Editing a minibinder against ribosomal protein uL24

The target was the bacterial large ribosomal subunit protein uL24.

Target sequence: MRRNNAVKNIKKNDEIKVISGKDNGKVGKVLQVLNDKKIIVEKINMIKRHMKRSQTFQGGIVDKPAAIDISNVALLCPSCKEITRVDKSKVINGERVRSCKKCREIIDKA

Starting binder, 86 residues: GKEPSEEEIEEFIEDFFENYEYPEEEYSPPAKEKIEEAFENVVENPEYEDIYNILTEVFPGDYSEEFYEELASDLWYMLLLFLENQ

The two are predicted to dock like this:
């Protein structure tokens, strides 16, 4: 449970802060959740990929964010801008929603 | 805005697979016909999950979860850049 991504409850478009590793302290938006352990975050863990030139792509070196371990990040509440944990006890329209445990605002925005 | 044609998207995807640096020597690009069939319904804004599922069809077999994840994330991101830069 303590190492399960479900405990972290991070979703696409969440804002997160890196709390360990080489990108410690950086903030970014989650672009994709790959699985229960890995996410891709904008401007975090940037790597270079060499792409061969073609008719549809100019080629050269492309910077892309690579996967990072979800255990290395913490959720930033969009309302209070604090590192927080998720409370899923609220139900809206028959669905559980995420709320900030610190400021109690709903995290799941459209 | 100007959007790429279906032919341009197909060519980009085929070029991606042809030029990808696979992690093992026994991995090779799939046949272009197989790529065309698997991606025939891919249009604007494919989701990572859709690409992942397609890749399990393109590379049938007992490949690692890490292989599919890395390949899908790379293709997804490169497609995103390609579609946004048209």
């Amino acid at each position: 449970m303590r190492r399960n991504n479900a405990v972290k409850n991070i979703k696409k478009n969440d804002e997160i802060k890196v709390i360990s590793g080489k990108d410690n302290g950086k903030v970014g938006k989650v672009l994709q959740v790959l699985n229960d352990k890995k996410i891709i975050v904008e401007k975090i863990n940037m790597i270079k990929r060499h792409m061969k030139r073609s008719q549809t792509f100019q080629g050269g070196i492309v910077d892309k964010p690579a996967a990072i371990d979800i255990s290395n990040v913490a959720l930033l509440c969009p309302s209070c801008k604090e590192i927080t944990r998720v409370d899923k006890s609220k139900v809206i329209n028959g669905e559980r929603v995420r709320s900030c445990k610190k400021c109690r605002e709903i995290i799941d925005k459209a | 805005g100007k959007e790429p044609s279906e032919e341009e998207i197909e060519e980009f995807i085929e070029d991606f697979f042809e030029n990808y640096e696979y992690p093992e020597e026994e991995y090779s690009p799939p046949a272009k016909e197989k790529i065309e069939e698997a991606f025939e319904n891919v249009v604007e804004n494919p989701e990572y999950e859709d690409i992942y599922n397609i890749l399990t069809e393109v590379f049938p077999g007992d490949y690692s979860e890490e292989f599919y994840e890395e390949l899908a994330s790379d293709l997804w991101y490169m497609l995103l850049l390609f579609l946004e830069n048209q």

All structures and binding outcomes here came from computation, not measurement.

Swapping E8P and E66K into the starting sequence, which served as the first working design, left an equally good predicted binder. Position 8 in the binder's first helix and position 66 in its fourth had no lasting contact with the target before or after, which probably explained the tolerance. Neither edit was kept.

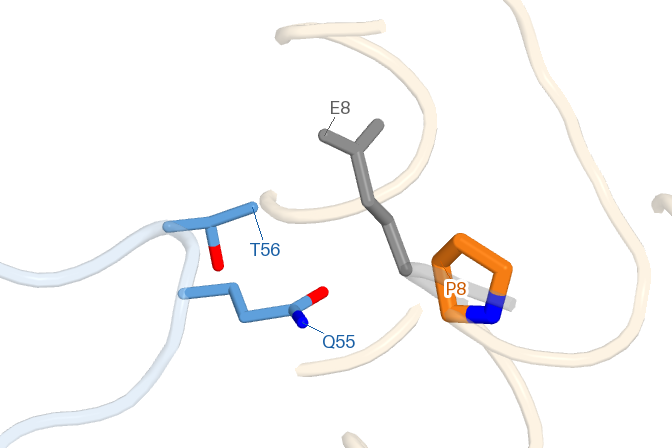
E8P near the target's Gln55 and Thr56, with the old side chain in gray, the new one in orange and target residues in blue. These views use one predicted model apiece and draw its polar contacts as dashes; only those that persist from model to model count as bonds in the text.

For D15N with Y77W, the predicted change in binding was essentially nil. In the first helix, Asp15 had hydrogen bonded to the target's Ser54, whereas Asn15 bonded to Thr56 and leaned on Phe57. In the fourth, Trp77 kept the tyrosine's contacts with the target's Lys64 and Pro65 and added a hydrogen bond to the Asp63 backbone. Elsewhere, binder Glu21 reached target Lys52, while binder Phe12 lost target Thr56. These rearrangements brought no net gain, and both edits were dropped.

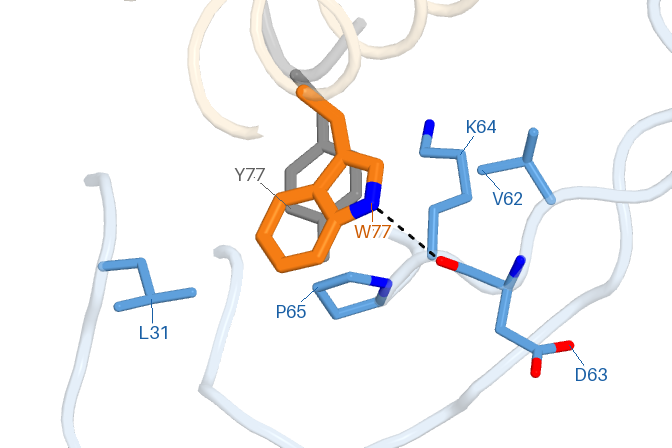
Y77W beside the target's Asp63, Lys64 and Pro65.

Y48F and E65T likely made the binder neither tighter nor looser than the working design. Phe48, in the third helix, rested on the target's Gln32 and Leu34 just as tyrosine had, suggesting that the hydroxyl mattered little. Thr65 gave up only a glancing contact with the target's Asn35. The working design stayed as it was.

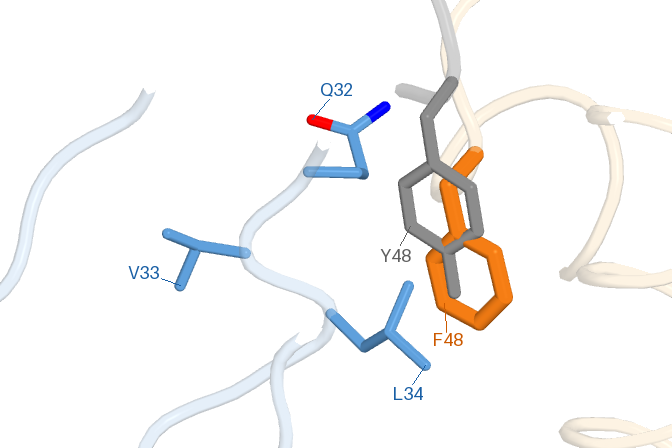
Y48F against the target's Gln32, Val33 and Leu34.

The variant with E47D and L81I seemed, in the model, to bind about as strongly as the working design. The shorter acid at loop position 47 preserved the salt bridge to the target's Lys12 and picked up a hydrogen bond to Gln32. Ile81, in the fourth helix, only grazed the target's Val62, as leucine had. These conservative edits were not carried forward.

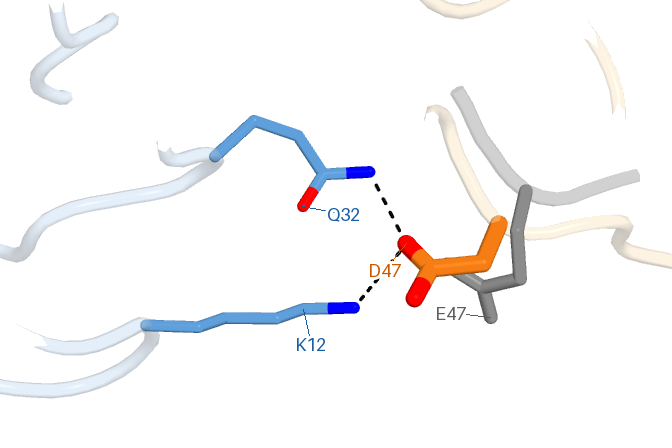
E47D with the target's Lys12 and Gln32.

Introducing S73D and F82L gave a weaker predicted binder. Both sites lay in the fourth helix, where Ser73 had brushed the target's Ile40 and Lys64, and Phe82 its Thr56. The variant could not be placed reliably on the target, so its contacts were unknown. A charge beside the nonpolar Ile40 may have been costly, or the smaller leucine may have unsettled the binder. Both edits were discarded.

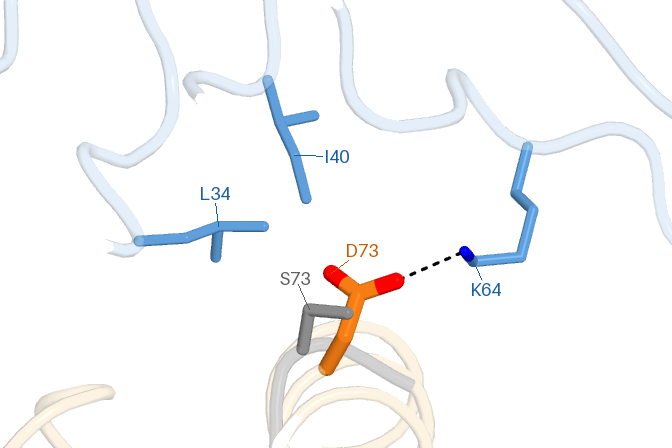
S73D near the target's Leu34, Ile40 and Lys64.

With E11F and Y77F, computed binding showed no real change. In the first helix, Glu11 had touched the target's Thr56, and Phe11 covered Gln55 as well. Phe77 added the target's Val62 to the old Lys64 and Pro65 contacts. Meanwhile, the binder's Asp15 and Asn19 gained contacts with target Gln55 and Ser54, but its Phe12, Asn19 and Met78 lost target Phe57, Lys52 and Val62, respectively. Gains and losses may have cancelled, and the pair was not kept.

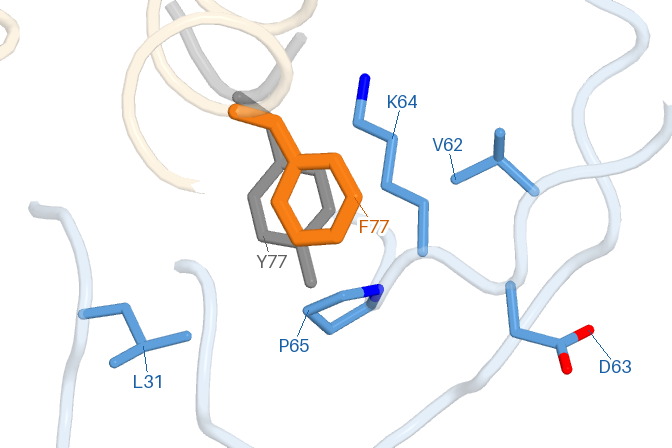
Y77F beside the target's Val62, Lys64 and Pro65.

F12Q and N19W likely made the binder looser. Along the first helix, Phe12 had lain against the target's Thr56 and Phe57, and Asn19 against Lys52. No dependable complex emerged for the variant. Replacing an aromatic contact with a polar amide could have hurt, as could crowding Lys52 with tryptophan, but the effects could not be separated. Neither edit was retained.

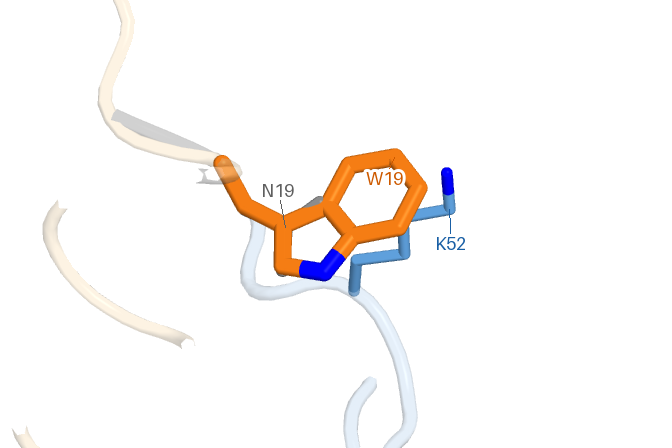
N19W near the target's Lys52, with the variant laid onto the earlier design's pose.

The variant carrying E8Q and E11F appeared to bind far more strongly in the prediction. Gln8, like the glutamate before it, had no stable target contact, and Phe11 only skimmed the target's Gln55 and Thr56, where Glu11 had rested on Thr56. The contacts did not explain so large a gain. Since E11F had changed little alongside Y77F, it could not simply take the credit. Both edits entered the working design.

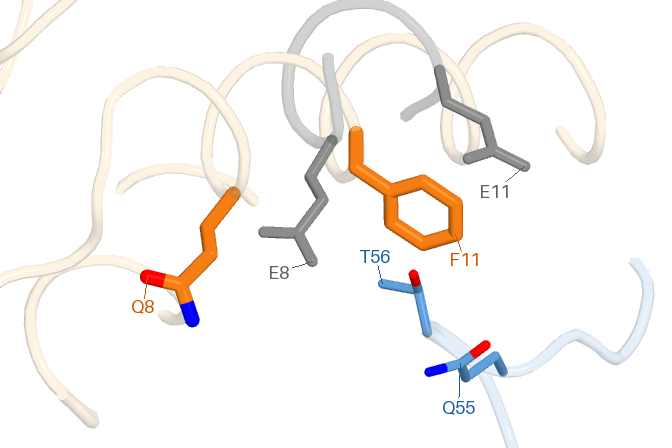
E11F and E8Q near the target's Gln55 and Thr56.

Swapping in Y20H and E21S left a much weaker predicted binder. In the loop after the first helix, Tyr20 had sat against the target's Met51 and Glu21 against His50. His20 hardly reached Met51, and Ser21 made no regular contact. The binder's Asn19 also lost its hold on target Lys52, including a backbone-to-backbone hydrogen bond, and its Asp74 lost packing with target Arg49. New contacts from binder Phe11 and Ser73 did not compensate. The smaller side chains may have loosened this loop, and both were rejected.

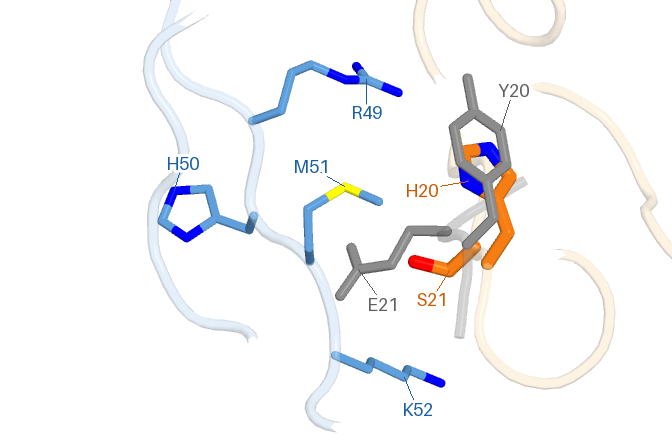
Y20H and E21S alongside the target's Arg49, His50, Met51 and Lys52.

For E21W with E47K, the predicted change was a decrease in binding. Trp21 lost the glutamate's contact with the target's His50. Glu47 had formed a salt bridge with the target's Lys12 and a hydrogen bond with Gln32, and Lys47 made neither. A positive charge facing lysine was a plausible cause, consistent with the earlier tolerance of aspartate, though Trp21 may have contributed. The working design was unchanged.

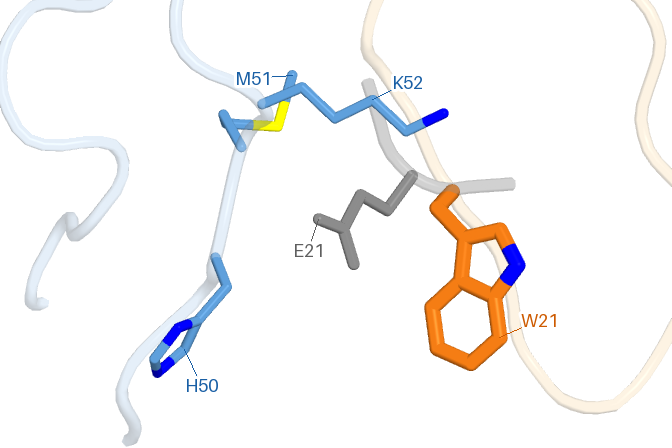
E21W near the target's His50, Met51 and Lys52.

Y48M and M78W likely made the binder much looser. Met48 kept the tyrosine's contacts with the target's Gln32 and Leu34, reached Ile40 and hydrogen bonded to Gln32 through its backbone. In the fourth helix, Trp78 met the same target residues as Met78: Arg49, Met51, Phe57 and Val62. Despite some new contacts nearby, however, the binder's Asn19 lost its backbone bond to target Lys52, Tyr20 left target Met51, and Asp74 lost packing with target Arg49. The rigid indole may have displaced its neighbors. Both edits were set aside.

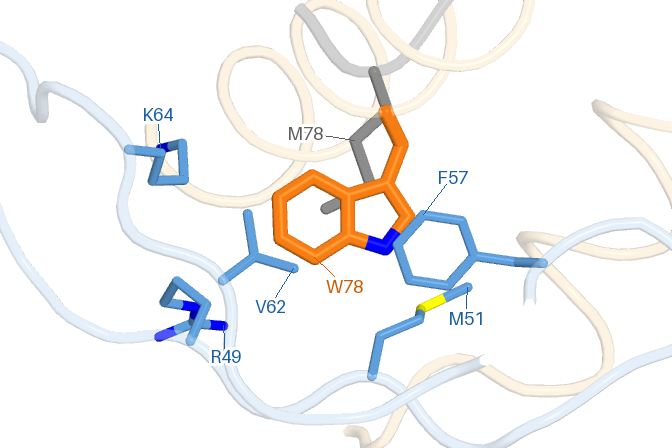
M78W among the target's Arg49, Met51, Phe57 and Val62.

The N19F and Y48F variant seemed, computationally, to bind far less strongly than the working design. Asn19 had rested on the target's Lys52 and shared a backbone hydrogen bond with it, while Tyr48 had covered the target's Gln32 and Leu34. The variant's position on the target was too uncertain to read contacts from. Because Y48F had been tolerated earlier, suspicion fell on the aromatic ring at 19, echoing N19W. Neither edit was kept.

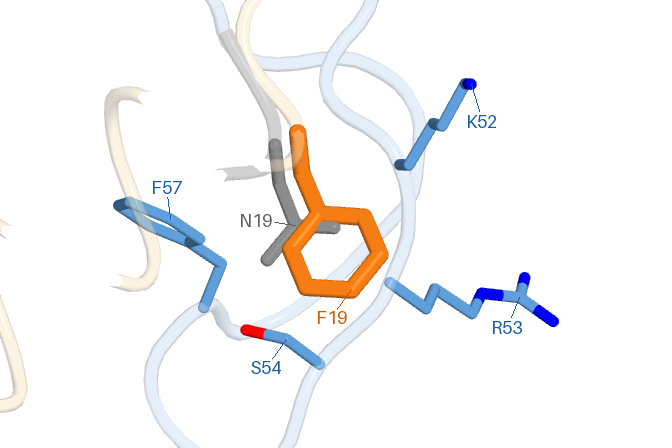
N19F near the target's Lys52, Arg53, Ser54 and Phe57.

Putting F12V and E18W into the first helix produced a far weaker predicted binder. Phe12 had contacted the target's Thr56 and Phe57, whereas Glu18 had only grazed Lys52. Again, no trustworthy complex was obtained. Valine is smaller than phenylalanine and less suited to helices, and the result fitted a need for the ring at 12, although both replacements there had come with a tryptophan elsewhere. The pair was dropped.

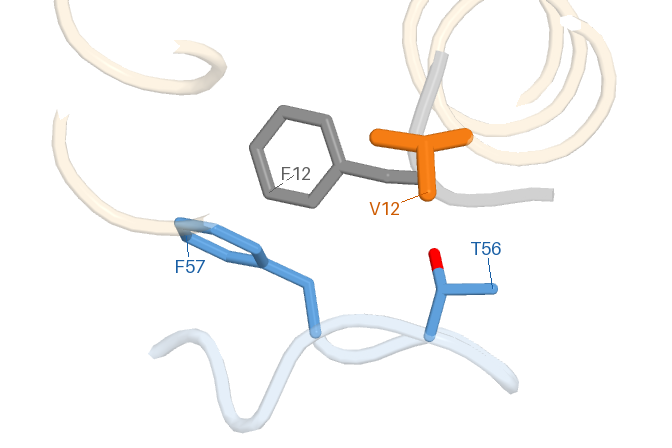
F12V facing the target's Thr56 and Phe57.

For F11M with M78W, computed binding fell sharply. Met11 settled on the target's Thr56, which Phe11 had touched only lightly. Trp78 retained the target's Met51 and Val62 but lost Arg49 and Phe57. Although other polar contacts appeared, the binder's Asn19 again lost its backbone bond to target Lys52, and its Asp74 again lost packing with target Arg49. The repeated pattern suggested that tryptophan fitted poorly where flexible methionine had served. Neither edit went forward.

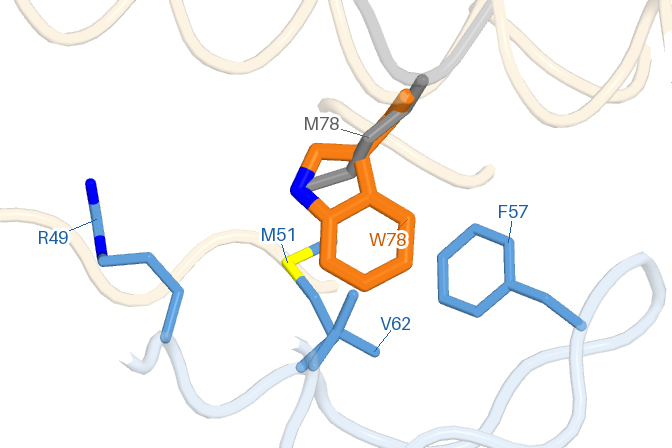
M78W with the target's Arg49, Met51, Phe57 and Val62.

Y48A and Y77W likely made the binder much tighter. Ala48 gave up the target's Leu34 but stayed against Gln32, now hydrogen bonding to it through its backbone. Trp77 kept the target's Lys64 and Pro65 and bonded to the Asp63 backbone, an interaction suited to the indole NH. The binder's Phe11 settled onto target Thr56, Glu21 met target Lys52, and Met78 left target Arg49. Binder Asn19 moved from target Lys52 to Ser54, so its backbone bond was evidently dispensable here.

Less bulk at 48 may have let the binder seat better, but neither edit was tested alone, and Y77W had brought no gain alongside D15N. Both joined the working design.

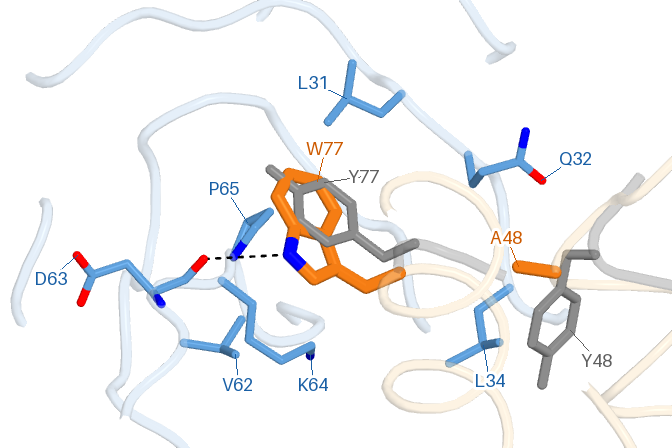
Y77W and Y48A with the target's Gln32, Leu34, Asp63, Lys64 and Pro65.

The E21D and E49S variant appeared in the model to bind about as strongly as the working design. Asp21 preserved the glutamate's contact with the target's Lys52. In the third helix, Glu49 had formed a salt bridge with the target's Lys8 and touched Leu34, but also sat near the like-charged Asp36. Ser49 kept only Leu34, so the lost attraction and relieved repulsion may have balanced. The edits were not adopted.

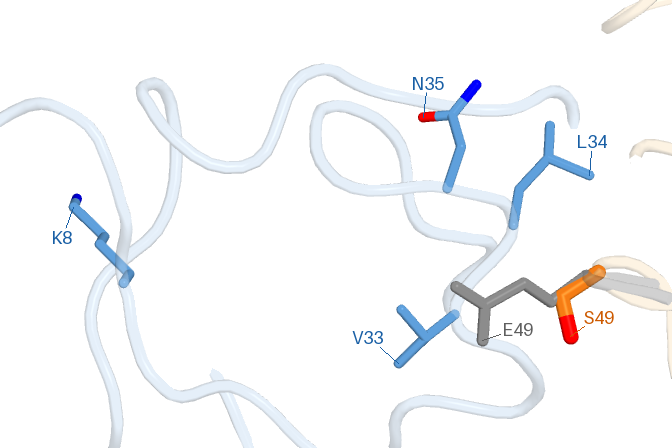
E49S near the target's Lys8 and Leu34.

Combining E49S with P60E left an equally good predicted binder. Ser49 again kept only the target's Leu34, and loop position 60 stayed clear of the target with either residue. Binder Glu21 gained a salt bridge to target Lys52, but binder Glu65 approached the acidic target Asp36, and Trp77 lost its bond to the target's Asp63 backbone. That bond alone therefore seemed not to be decisive. The working design remained in place.

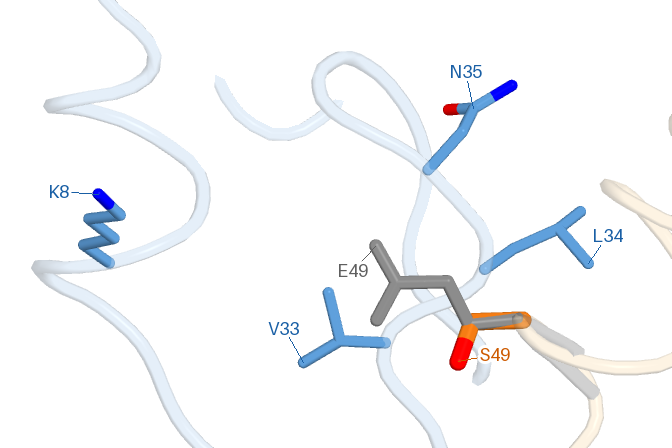
E49S beside the target's Lys8, Val33, Leu34 and Asn35.

For A31S with E49S, the prediction was no appreciable change in binding. Loop position 31 had no persistent target contact either way, and Ser49 once more stayed on the target's Leu34 without the Lys8 salt bridge. Across its different partners, E49S looked neutral. Neither edit was kept.

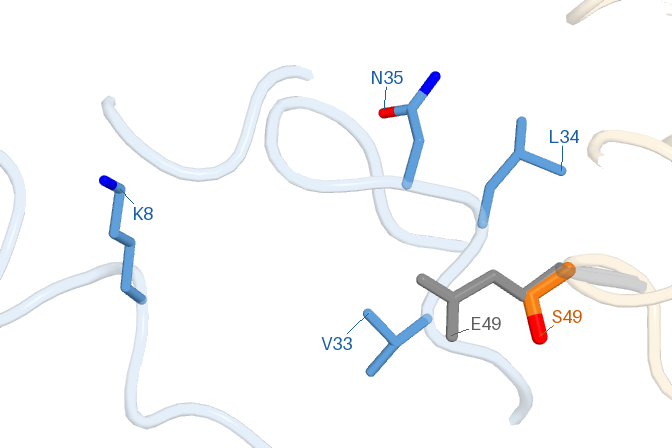
E49S with the target's Lys8, Leu34 and Asn35.

The best design overall carried E8Q, E11F, Y48A and Y77W. It was predicted to bind far better than the start, with a confidently modelled interface.

Final sequence: GKEPSEEQIEFFIEDFFENYEYPEEEYSPPAKEKIEEAFENVVENPEAEDIYNILTEVFPGDYSEEFYEELASDLWWMLLLFLENQ

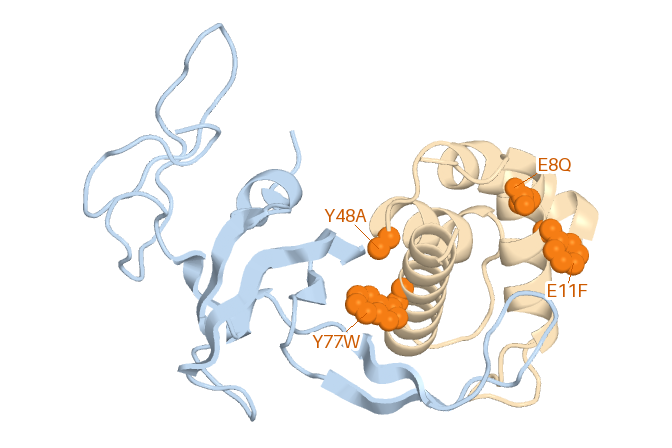
The final complex, with the target in pale blue, the binder in pale orange and side chains that differ from the start as orange spheres.

Taken together, the predictions favored a binder that combined nonpolar packing with acids facing the target's basic residues. In the fourth helix, that meant Trp76 against target Leu31, Gln32 and Ile40, an aromatic residue at 77 over target Lys64 and Pro65, and flexible Met78 against target Met51, Phe57 and Val62. Tryptophan at 77 did best in company with a small alanine at 48, beside target Gln32. The target's loop from Met51 to Phe57 was best served by the binder's aromatic Phe11, Phe12 and Tyr20, with the smaller, polar Asp15 and Asn19 between them.

The favored charge pairs were an acid at binder position 47 with target Lys12, binder Asp74 with target Arg49 and Lys64, and binder Glu69 with target Lys38. Positions 69, 74 and 76 were never varied, so their importance rested on modelled contacts alone, while the acid at 49 appeared optional.

The predictions argued against tryptophan at 78, aromatic residues at 19 and loss of the ring at 12. They also disfavored Y20H with E21S, E21W with E47K, and S73D with F82L. Since every edit came in a pair, these preferences were inferences, best supported where different variants agreed.